Editing a nanobody against L-rhamnose mutarotase

The target is an L-rhamnose mutarotase from Lentisphaera, an enzyme that interconverts the alpha and beta forms of the sugar rhamnose. The sequence used here may be one domain of the protein.

Target sequence: MSEAIYGSTNPKESLDKDSVQRFGSMVELDLEKEAYYRELHANVWEGVQAKIHECNIRNYNIFVAPINGKKYLFSFFEYVGTDLEADMGKFPQDEETLRWWKETDPCQKRVEGTPDGEQWLGLERVFYQA

The site combines a helical face, a short stretch of strand and a long loop near the target's C-terminus, with a mix of hydrophobic and charged side chains. The binder is a nanobody of 120 residues, numbered sequentially along the chain, like the target, and not by an antibody scheme.

Starting nanobody: QVQLQESGGGLVQAGGSLRLSCAASGSNIDVFNMGWYRQAPGKQRELVAHSEPRYPPTYADSVKGRFTISRDNAKNTVYLQMNSLKPEDTAVYYCNAYPSQLPPVLFDYWGQGTQVTVSS

Computed backbone of the complex, before any changes:
Amino acid sequence: MSEAIYGSTNPKESLDKDSVQRFGSMVELDLEKEAYYRELHANVWEGVQAKIHECNIRNYNIFVAPINGKKYLFSFFEYVGTDLEADMGKFPQDEETLRWWKETDPCQKRVEGTPDGEQWLGLERVFYQA
Amino acid sequence: QVQLQESGGGLVQAGGSLRLSCAASGSNIDVFNMGWYRQAPGKQRELVAHSEPRYPPTYADSVKGRFTISRDNAKNTVYLQMNSLKPEDTAVYYCNAYPSQLPPVLFDYWGQGTQVTVSS
Repeated sequence: MSEAIYGSTNPKESLDKDSVQRFGSMVELDLEKEAYYRELHANVWEGVQAKIHECNIRNYNIFVAPINGKKYLFSFFEYVGTDLEADMGKFPQDEETLRWWKETDPCQKRVEGTPDGEQWLGLERVFYQA
Repeated sequence: QVQLQESGGGLVQAGGSLRLSCAASGSNIDVFNMGWYRQAPGKQRELVAHSEPRYPPTYADSVKGRFTISRDNAKNTVYLQMNSLKPEDTAVYYCNAYPSQLPPVLFDYWGQGTQVTVSS
């Protein structure tokens, strides 16, 4: 069990001094569906983009890393709102988001260490500089 | 808004069987993780069975081999088949759902519960 080490460039607080929360996560990319995944994310549906913006998510990035014959997705985004639970609750009420998830979910495989019932493994931040 | 309605509870003798149903409305369960939880009087609510769209179901150790969770996406319904029932299975059983792309701690839906009573 690794223990977190906190300091001035790895603070314990989740809300950074600019009033933003920053989230990193990872999941495995199914190689048989990689081309479709890339097509989807090169041309994200307009309603999906609008919902992400409405939920106060900014600077949303998804990176692909090839590791030992597999590929992994690493995501990062900033949350700039004031009520994370309320904003996240808007996603499952949006029909276009549900249709989008029906397309993206099968392209992703849970990695070892992800809590039961979660798809993306939340990543521990160890360094932050504004 | 997603709503969940449980049914199929009742009184049954030890060794008997029941099938619980959880009908969903307001969305398609294809992209939802679904689970059955139970709460006996004076105890905390506990996970019984969990179904994810693309993964094998999981079960509490106390019910493995006796209970089976399943889905019927055409009817937008999740089932819990309970066999070889024991008095210790007596509880209110709740259906739970949340989108597979979101963690359950952030947002989920619960049904009203259905009573299962197993007599000795």

Every structure and binding effect described here is a computed prediction, however plausible, and none is a measurement.

At the start, the nanobody's CDR1 loop lies against the target's Trp101 and Lys102. CDR2 makes mostly polar contacts, including salt bridges to the target's Asp105 and Arg110, while CDR3 covers the target's Phe91, Pro92 and Trp101. Each variant is built on the current lead, the best design so far, and compared with it.

The first variant, P99F in CDR3, scores below the starting design. The binder's Pro99 rests against the target's Pro92 and Trp101, and with phenylalanine there the complex has no reliable predicted arrangement. The larger ring may not fit, or the loop may miss proline's rigidity.

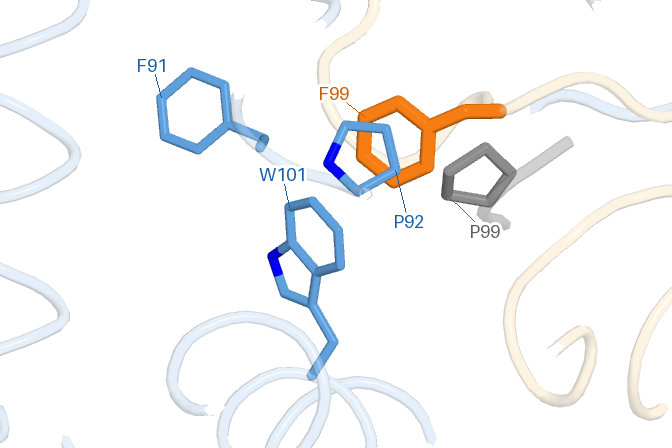
P99F near the target's Phe91, Pro92 and Trp101, with the old side chain in gray, the new one in orange and target residues in blue. These views use one predicted model apiece and draw its polar contacts as dashes; the text counts only contacts that most of the models share.

F107L, further along CDR3, scores about level with the current lead. Leucine covers the target's Gly89 and Pro92 just as phenylalanine does, and the binder's Leu102 picks up the target's Met88. A sizeable hydrophobic side chain seems sufficient here, but with nothing gained overall, Phe107 stays.

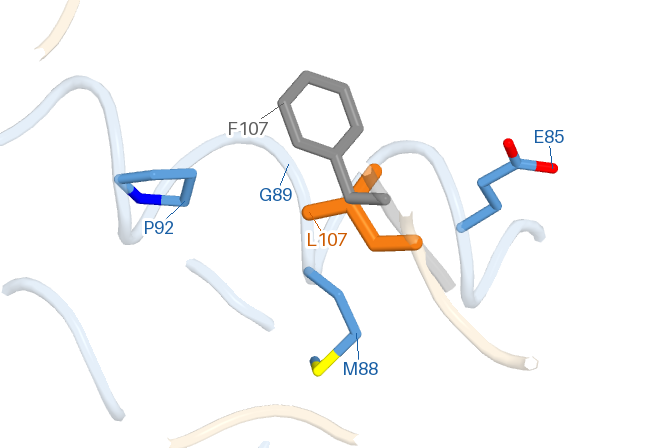
F107L beside the target's Glu85, Met88, Gly89 and Pro92.

With L102F, the design scores below the current lead. The binder's Leu102 sits against the target's Phe91 and Trp101, an aromatic patch that might seem to suit another ring. Yet this edit alone leaves the binding pose uncertain, so there are no new contacts to explain the result.

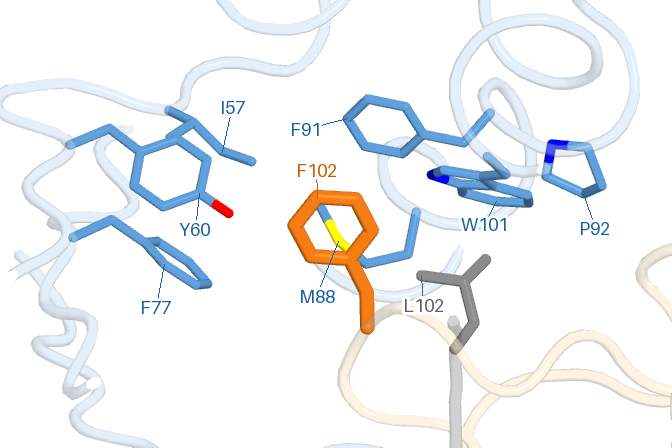
L102F among the target's Ile57, Tyr60, Phe77, Met88, Phe91, Pro92 and Trp101.

Combining L102F with P104F gives a variant that scores above the current lead. The binder's Phe102 now touches the target's Met88 as well as Phe91 and Trp101. Position 104 leaves the target's Glu118 for Phe23 and Ser25 on the strand, and the binder's Ser100 pairs its backbone with that of the target's Gln119. Some contacts go, including the salt bridge from the binder's Arg54 to the target's Asp105.

Since L102F alone does poorly, the ring at 102 appears to depend on the change at 104, perhaps because removing a proline lets the loop settle differently. P104F is not tested alone, and both edits are carried forward.

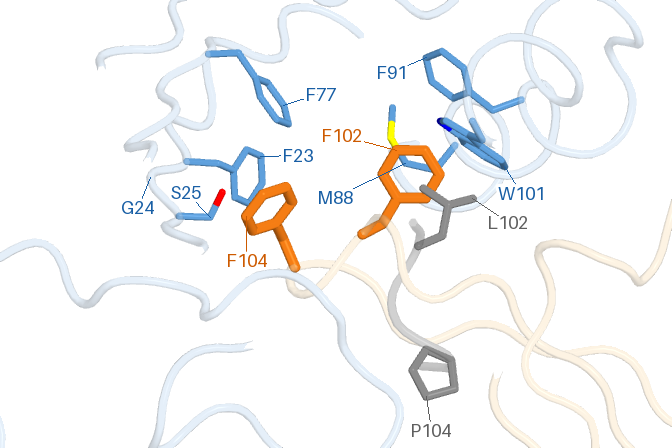
L102F and P104F with the target's Phe23, Gly24, Ser25, Phe77, Met88, Phe91 and Trp101.

Y98L together with S100Y scores about the same as the current lead. The binder's Leu98 only grazes the target's Gly117, which the tyrosine lay against. The binder's new Tyr100 hydrogen-bonds to the target's Asp105 and leans on Gln119, but gives up the backbone pairing and the contact with Glu118. Gains and losses may cancel, and neither edit is kept.

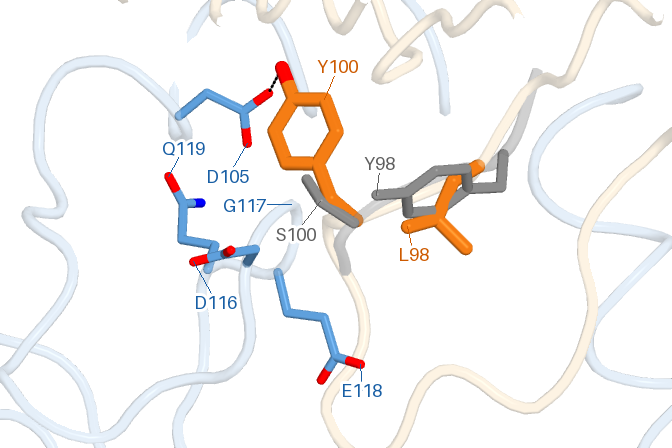
S100Y and Y98L near the target's Asp105, Asp116, Gly117, Glu118 and Gln119.

S27G, in CDR1, scores far below the current lead. The binder's Ser27 hydrogen-bonds to the backbone of the target's Pro92, a bond that disappears with glycine. The binder's Gln1 and Asn28 also lose their holds on the target's Gln93 and Leu98, and its Glu52 ends up near the like-charged Asp116 of the target. The small hydroxyl probably anchors this edge of the interface, and glycine's flexibility may add to the damage.

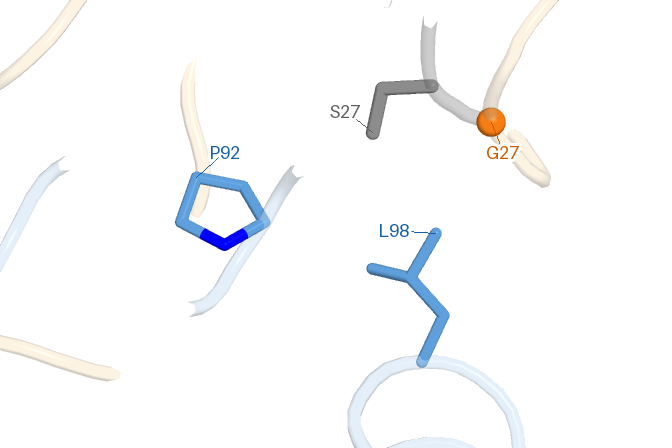
S27G next to the target's Pro92 and Leu98.

Next come F102P and V105P in CDR3, which together score far below the current lead. The binder's Phe102 covers the target's Met88, Phe91 and Trp101, and its Val105 meets Leu84, Glu85 and Met88 on the helix. With the prolines, no dependable pose emerges. They plausibly remove hydrophobic contact and distort the loop, though the blame cannot be divided between them.

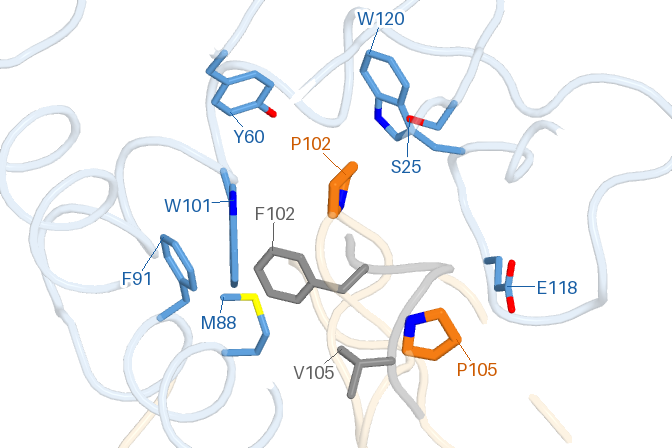
F102P and V105P with the target's Ser25, Tyr60, Met88, Phe91, Trp101, Glu118 and Trp120.

A variant carrying S27Q and S100D scores far below the current lead. The serines normally hydrogen-bond to the target's backbone at Pro92 and Gln119, and the edited nanobody cannot be placed with confidence. Glutamine may be too long for position 27, while aspartate at 100 would bring negative charge near the target's Asp105 and Glu118. Either edit could be responsible.

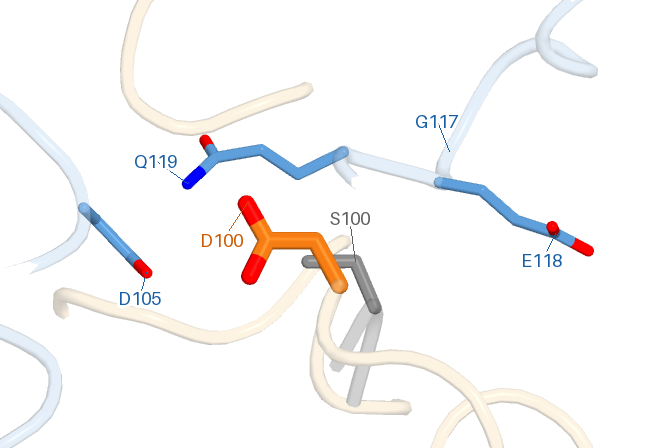
S100D near the target's Asp105, Gly117, Glu118 and Gln119.

In CDR2, R54T scores below the current lead. The binder's Arg54 stretches across the target's Asp105 and Pro106 and hydrogen-bonds to the backbone of Asp105 and Gln108. Threonine makes no lasting contact, and the binder's Glu52 also lets go of the target's Gly117. Arginine's reach and hydrogen-bond donors seem to matter even without a salt bridge.

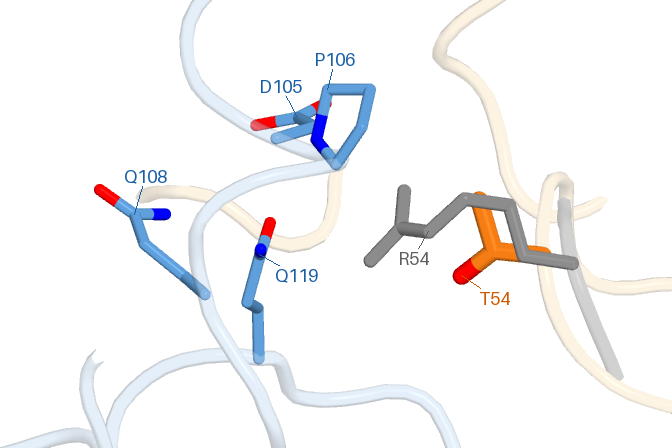
R54T with the target's Asp105, Pro106, Gln108 and Gln119.

Back in CDR3, Q101H scores above the current lead. Histidine keeps glutamine's contact with the target's Trp101 and its hydrogen bond to Asp105, while adding packing against Asp105 and a hydrogen bond to Gln119. The binder's Tyr98 also regains a bond to the backbone of the target's Gly117. A flat ring with polar nitrogens likely suits this spot between an aromatic residue and polar partners. The edit joins the current lead.

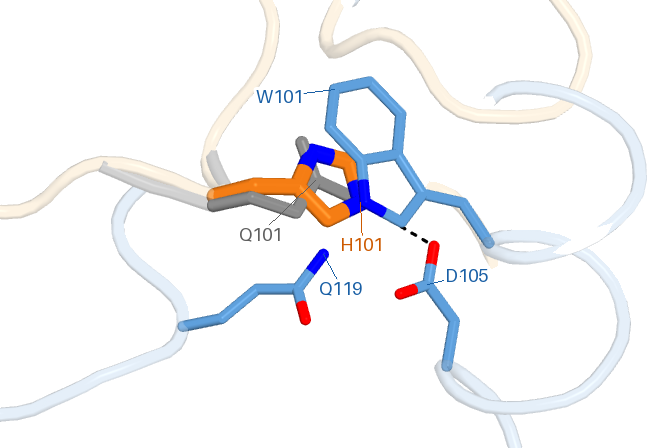
Q101H beside the target's Trp101, Asp105 and Gln119.

The CDR3 edit P103I scores below the current lead. The binder's Pro103 lies on the target's Trp120, whereas isoleucine contacts Phe23 and Ser25. The binder's Ser100 and His101 lose side-chain hydrogen bonds with the target's Gln119, and its Tyr98 loses the bond to Gly117. This proline may hold the loop in a shape that lines up its neighbors.

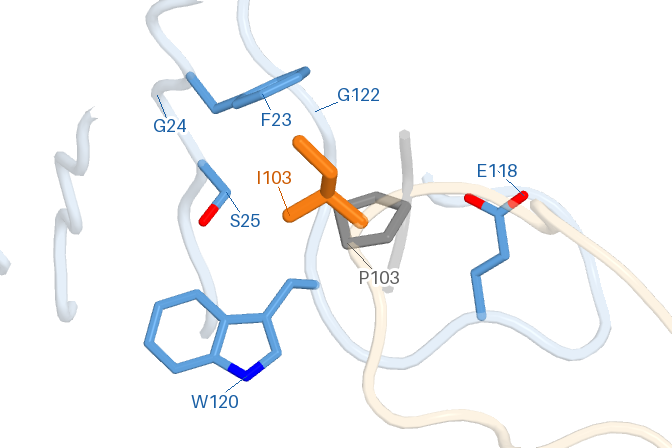
P103I among the target's Phe23, Gly24, Ser25, Glu118, Trp120 and Gly122.

Enlarging a CDR2 ring with Y55W yields a variant that scores below the current lead. Tyrosine and tryptophan both lie against the target's Arg110, so the contacts do not explain the drop.

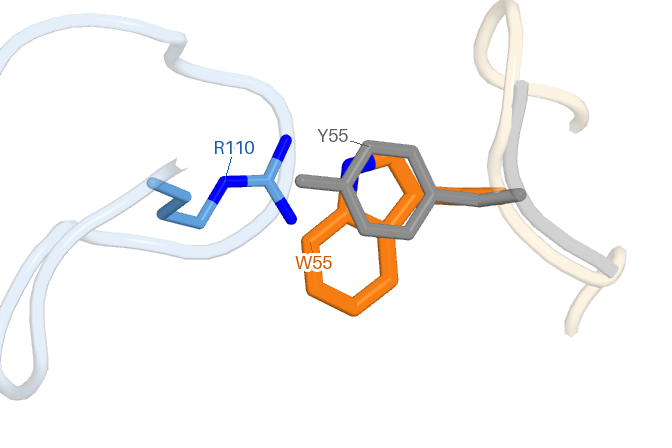
Y55W against the target's Arg110.

Together, F107N and Y109F score below the current lead. The binder's Phe107 spans the target's Glu85, Met88, Gly89 and Pro92. Asparagine keeps Met88 and hydrogen-bonds to the backbone of Glu85, but leaves Gly89 and Pro92. The binder's Phe109 settles onto Pro92, which the tyrosine only brushed. Lost hydrophobic cover at 107 would fit the earlier tolerance of leucine, though this variant does not isolate it.

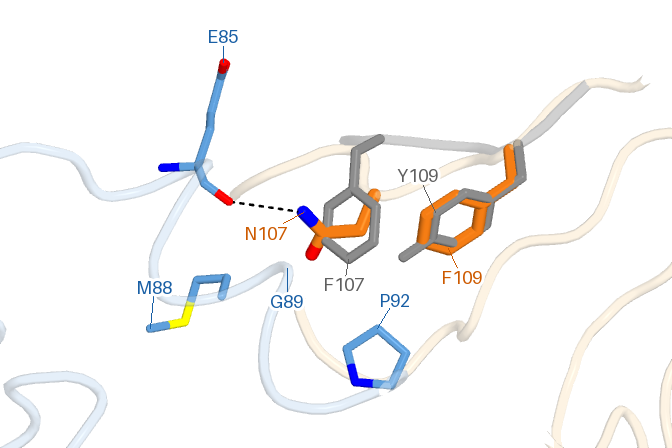
F107N and Y109F with the target's Glu85, Met88, Gly89 and Pro92.

Pairing F104Y with Y109R produces a design that scores below the current lead. The binder's position 104 trades the target's Phe23 for Gly122, and its Arg109 hardly reaches the target's Gln93. Despite some new contacts elsewhere, the binder's Tyr98 comes away from the target's Gly117. The added hydroxyl may displace the ring at 104, but the arginine could also be at fault.

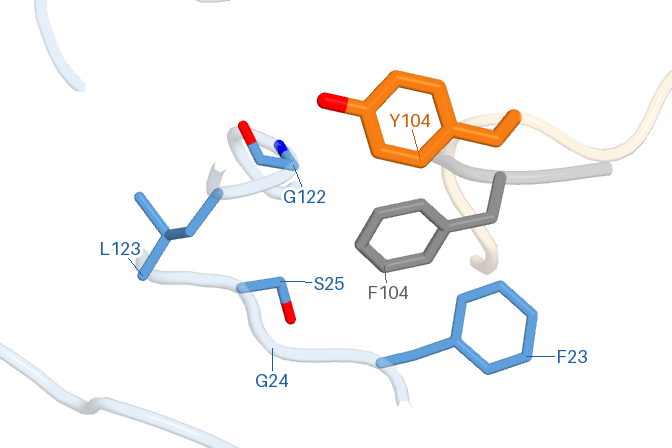
F104Y near the target's Phe23, Gly24, Ser25, Gly122 and Leu123.

S27T with L106V scores roughly even with the current lead. Threonine preserves the hydrogen bond to the backbone of the target's Pro92, supporting the idea that position 27 needs a small side chain with a hydroxyl. The binder's position 106 has only a marginal contact with the target's Glu85, as either leucine or valine. Neither edit is adopted.

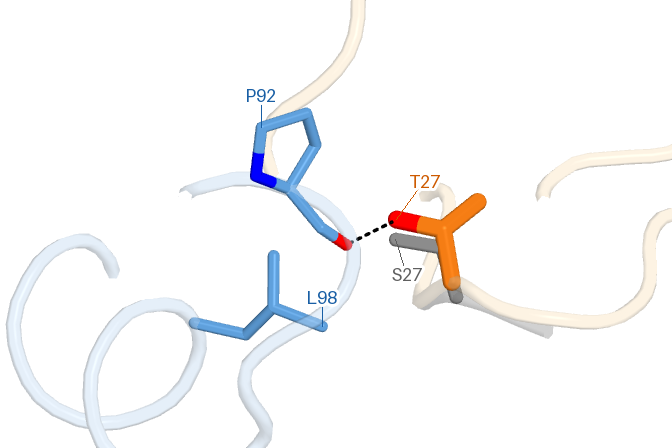
S27T next to the target's Pro92 and Leu98.

In CDR1, N28D scores above the current lead. The binder's Asn28 only skims the target's Leu98 and Lys102, while aspartate lies against Lys102 and forms a salt bridge with it. Adding a complementary charge with almost no change in size is the likely benefit. The binder's Tyr98 loses its hydrogen bond to the target's Gly117, which therefore looks dispensable, and the edit is kept.

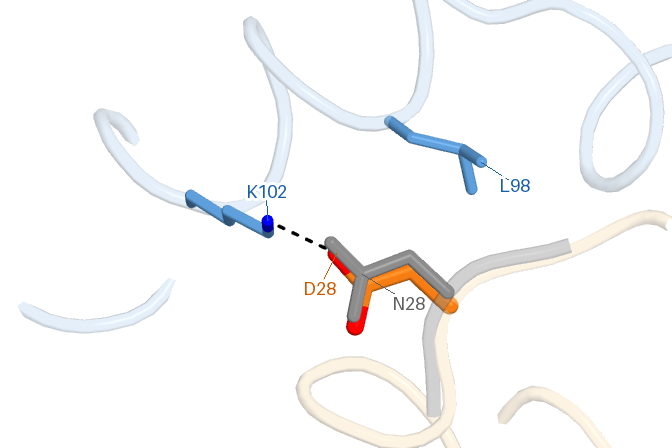
N28D with the target's Leu98 and Lys102.

The best design overall carries N28D, Q101H, L102F and P104F. It scores far above the starting nanobody, although confidence in its predicted interface is only moderate.

Final nanobody: QVQLQESGGGLVQAGGSLRLSCAASGSDIDVFNMGWYRQAPGKQRELVAHSEPRYPPTYADSVKGRFTISRDNAKNTVYLQMNSLKPEDTAVYYCNAYPSHFPFVLFDYWGQGTQVTVSS

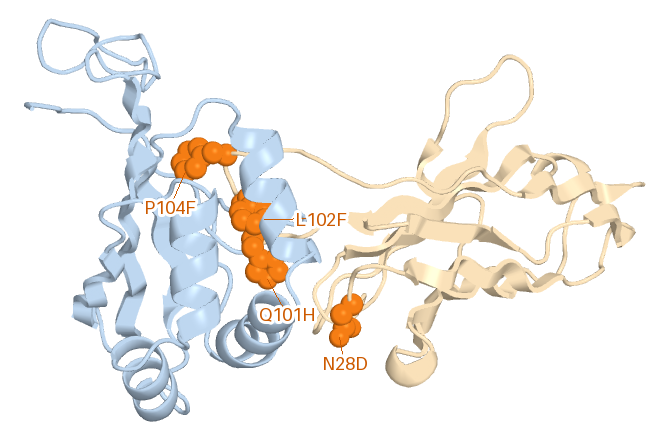
The whole final complex, with the target in pale blue, the binder in pale orange and the side chains that differ from the start as orange spheres.

For this target, the predictions favor a CDR3 that covers the hydrophobic surface while keeping its shape. Phenylalanines at binder positions 102 and 104, introduced together, meet the target's Met88, Phe91 and Trp101 and the strand at Phe23. The binder's Val105 and a large hydrophobic residue at 107 cover the neighboring helix, and its prolines at 99 and 103 are best retained.

Around that core, the predictions favor well-matched polar residues in the binder: histidine at 101 for the target's Trp101, Asp105 and Gln119, serine or threonine at 27 for the backbone of Pro92, aspartate at 28 for Lys102, and a long arginine at 54 for the backbone around Asp105. They argue against glycine at binder position 27, a short side chain at 54, tryptophan at 55, and phenylalanine at 102 without the change at 104. With less certainty, because the edits come in pairs, they also discourage prolines at 102 and 105, glutamine at 27, aspartate at 100, tyrosine at 104, asparagine at 107 and arginine at 109.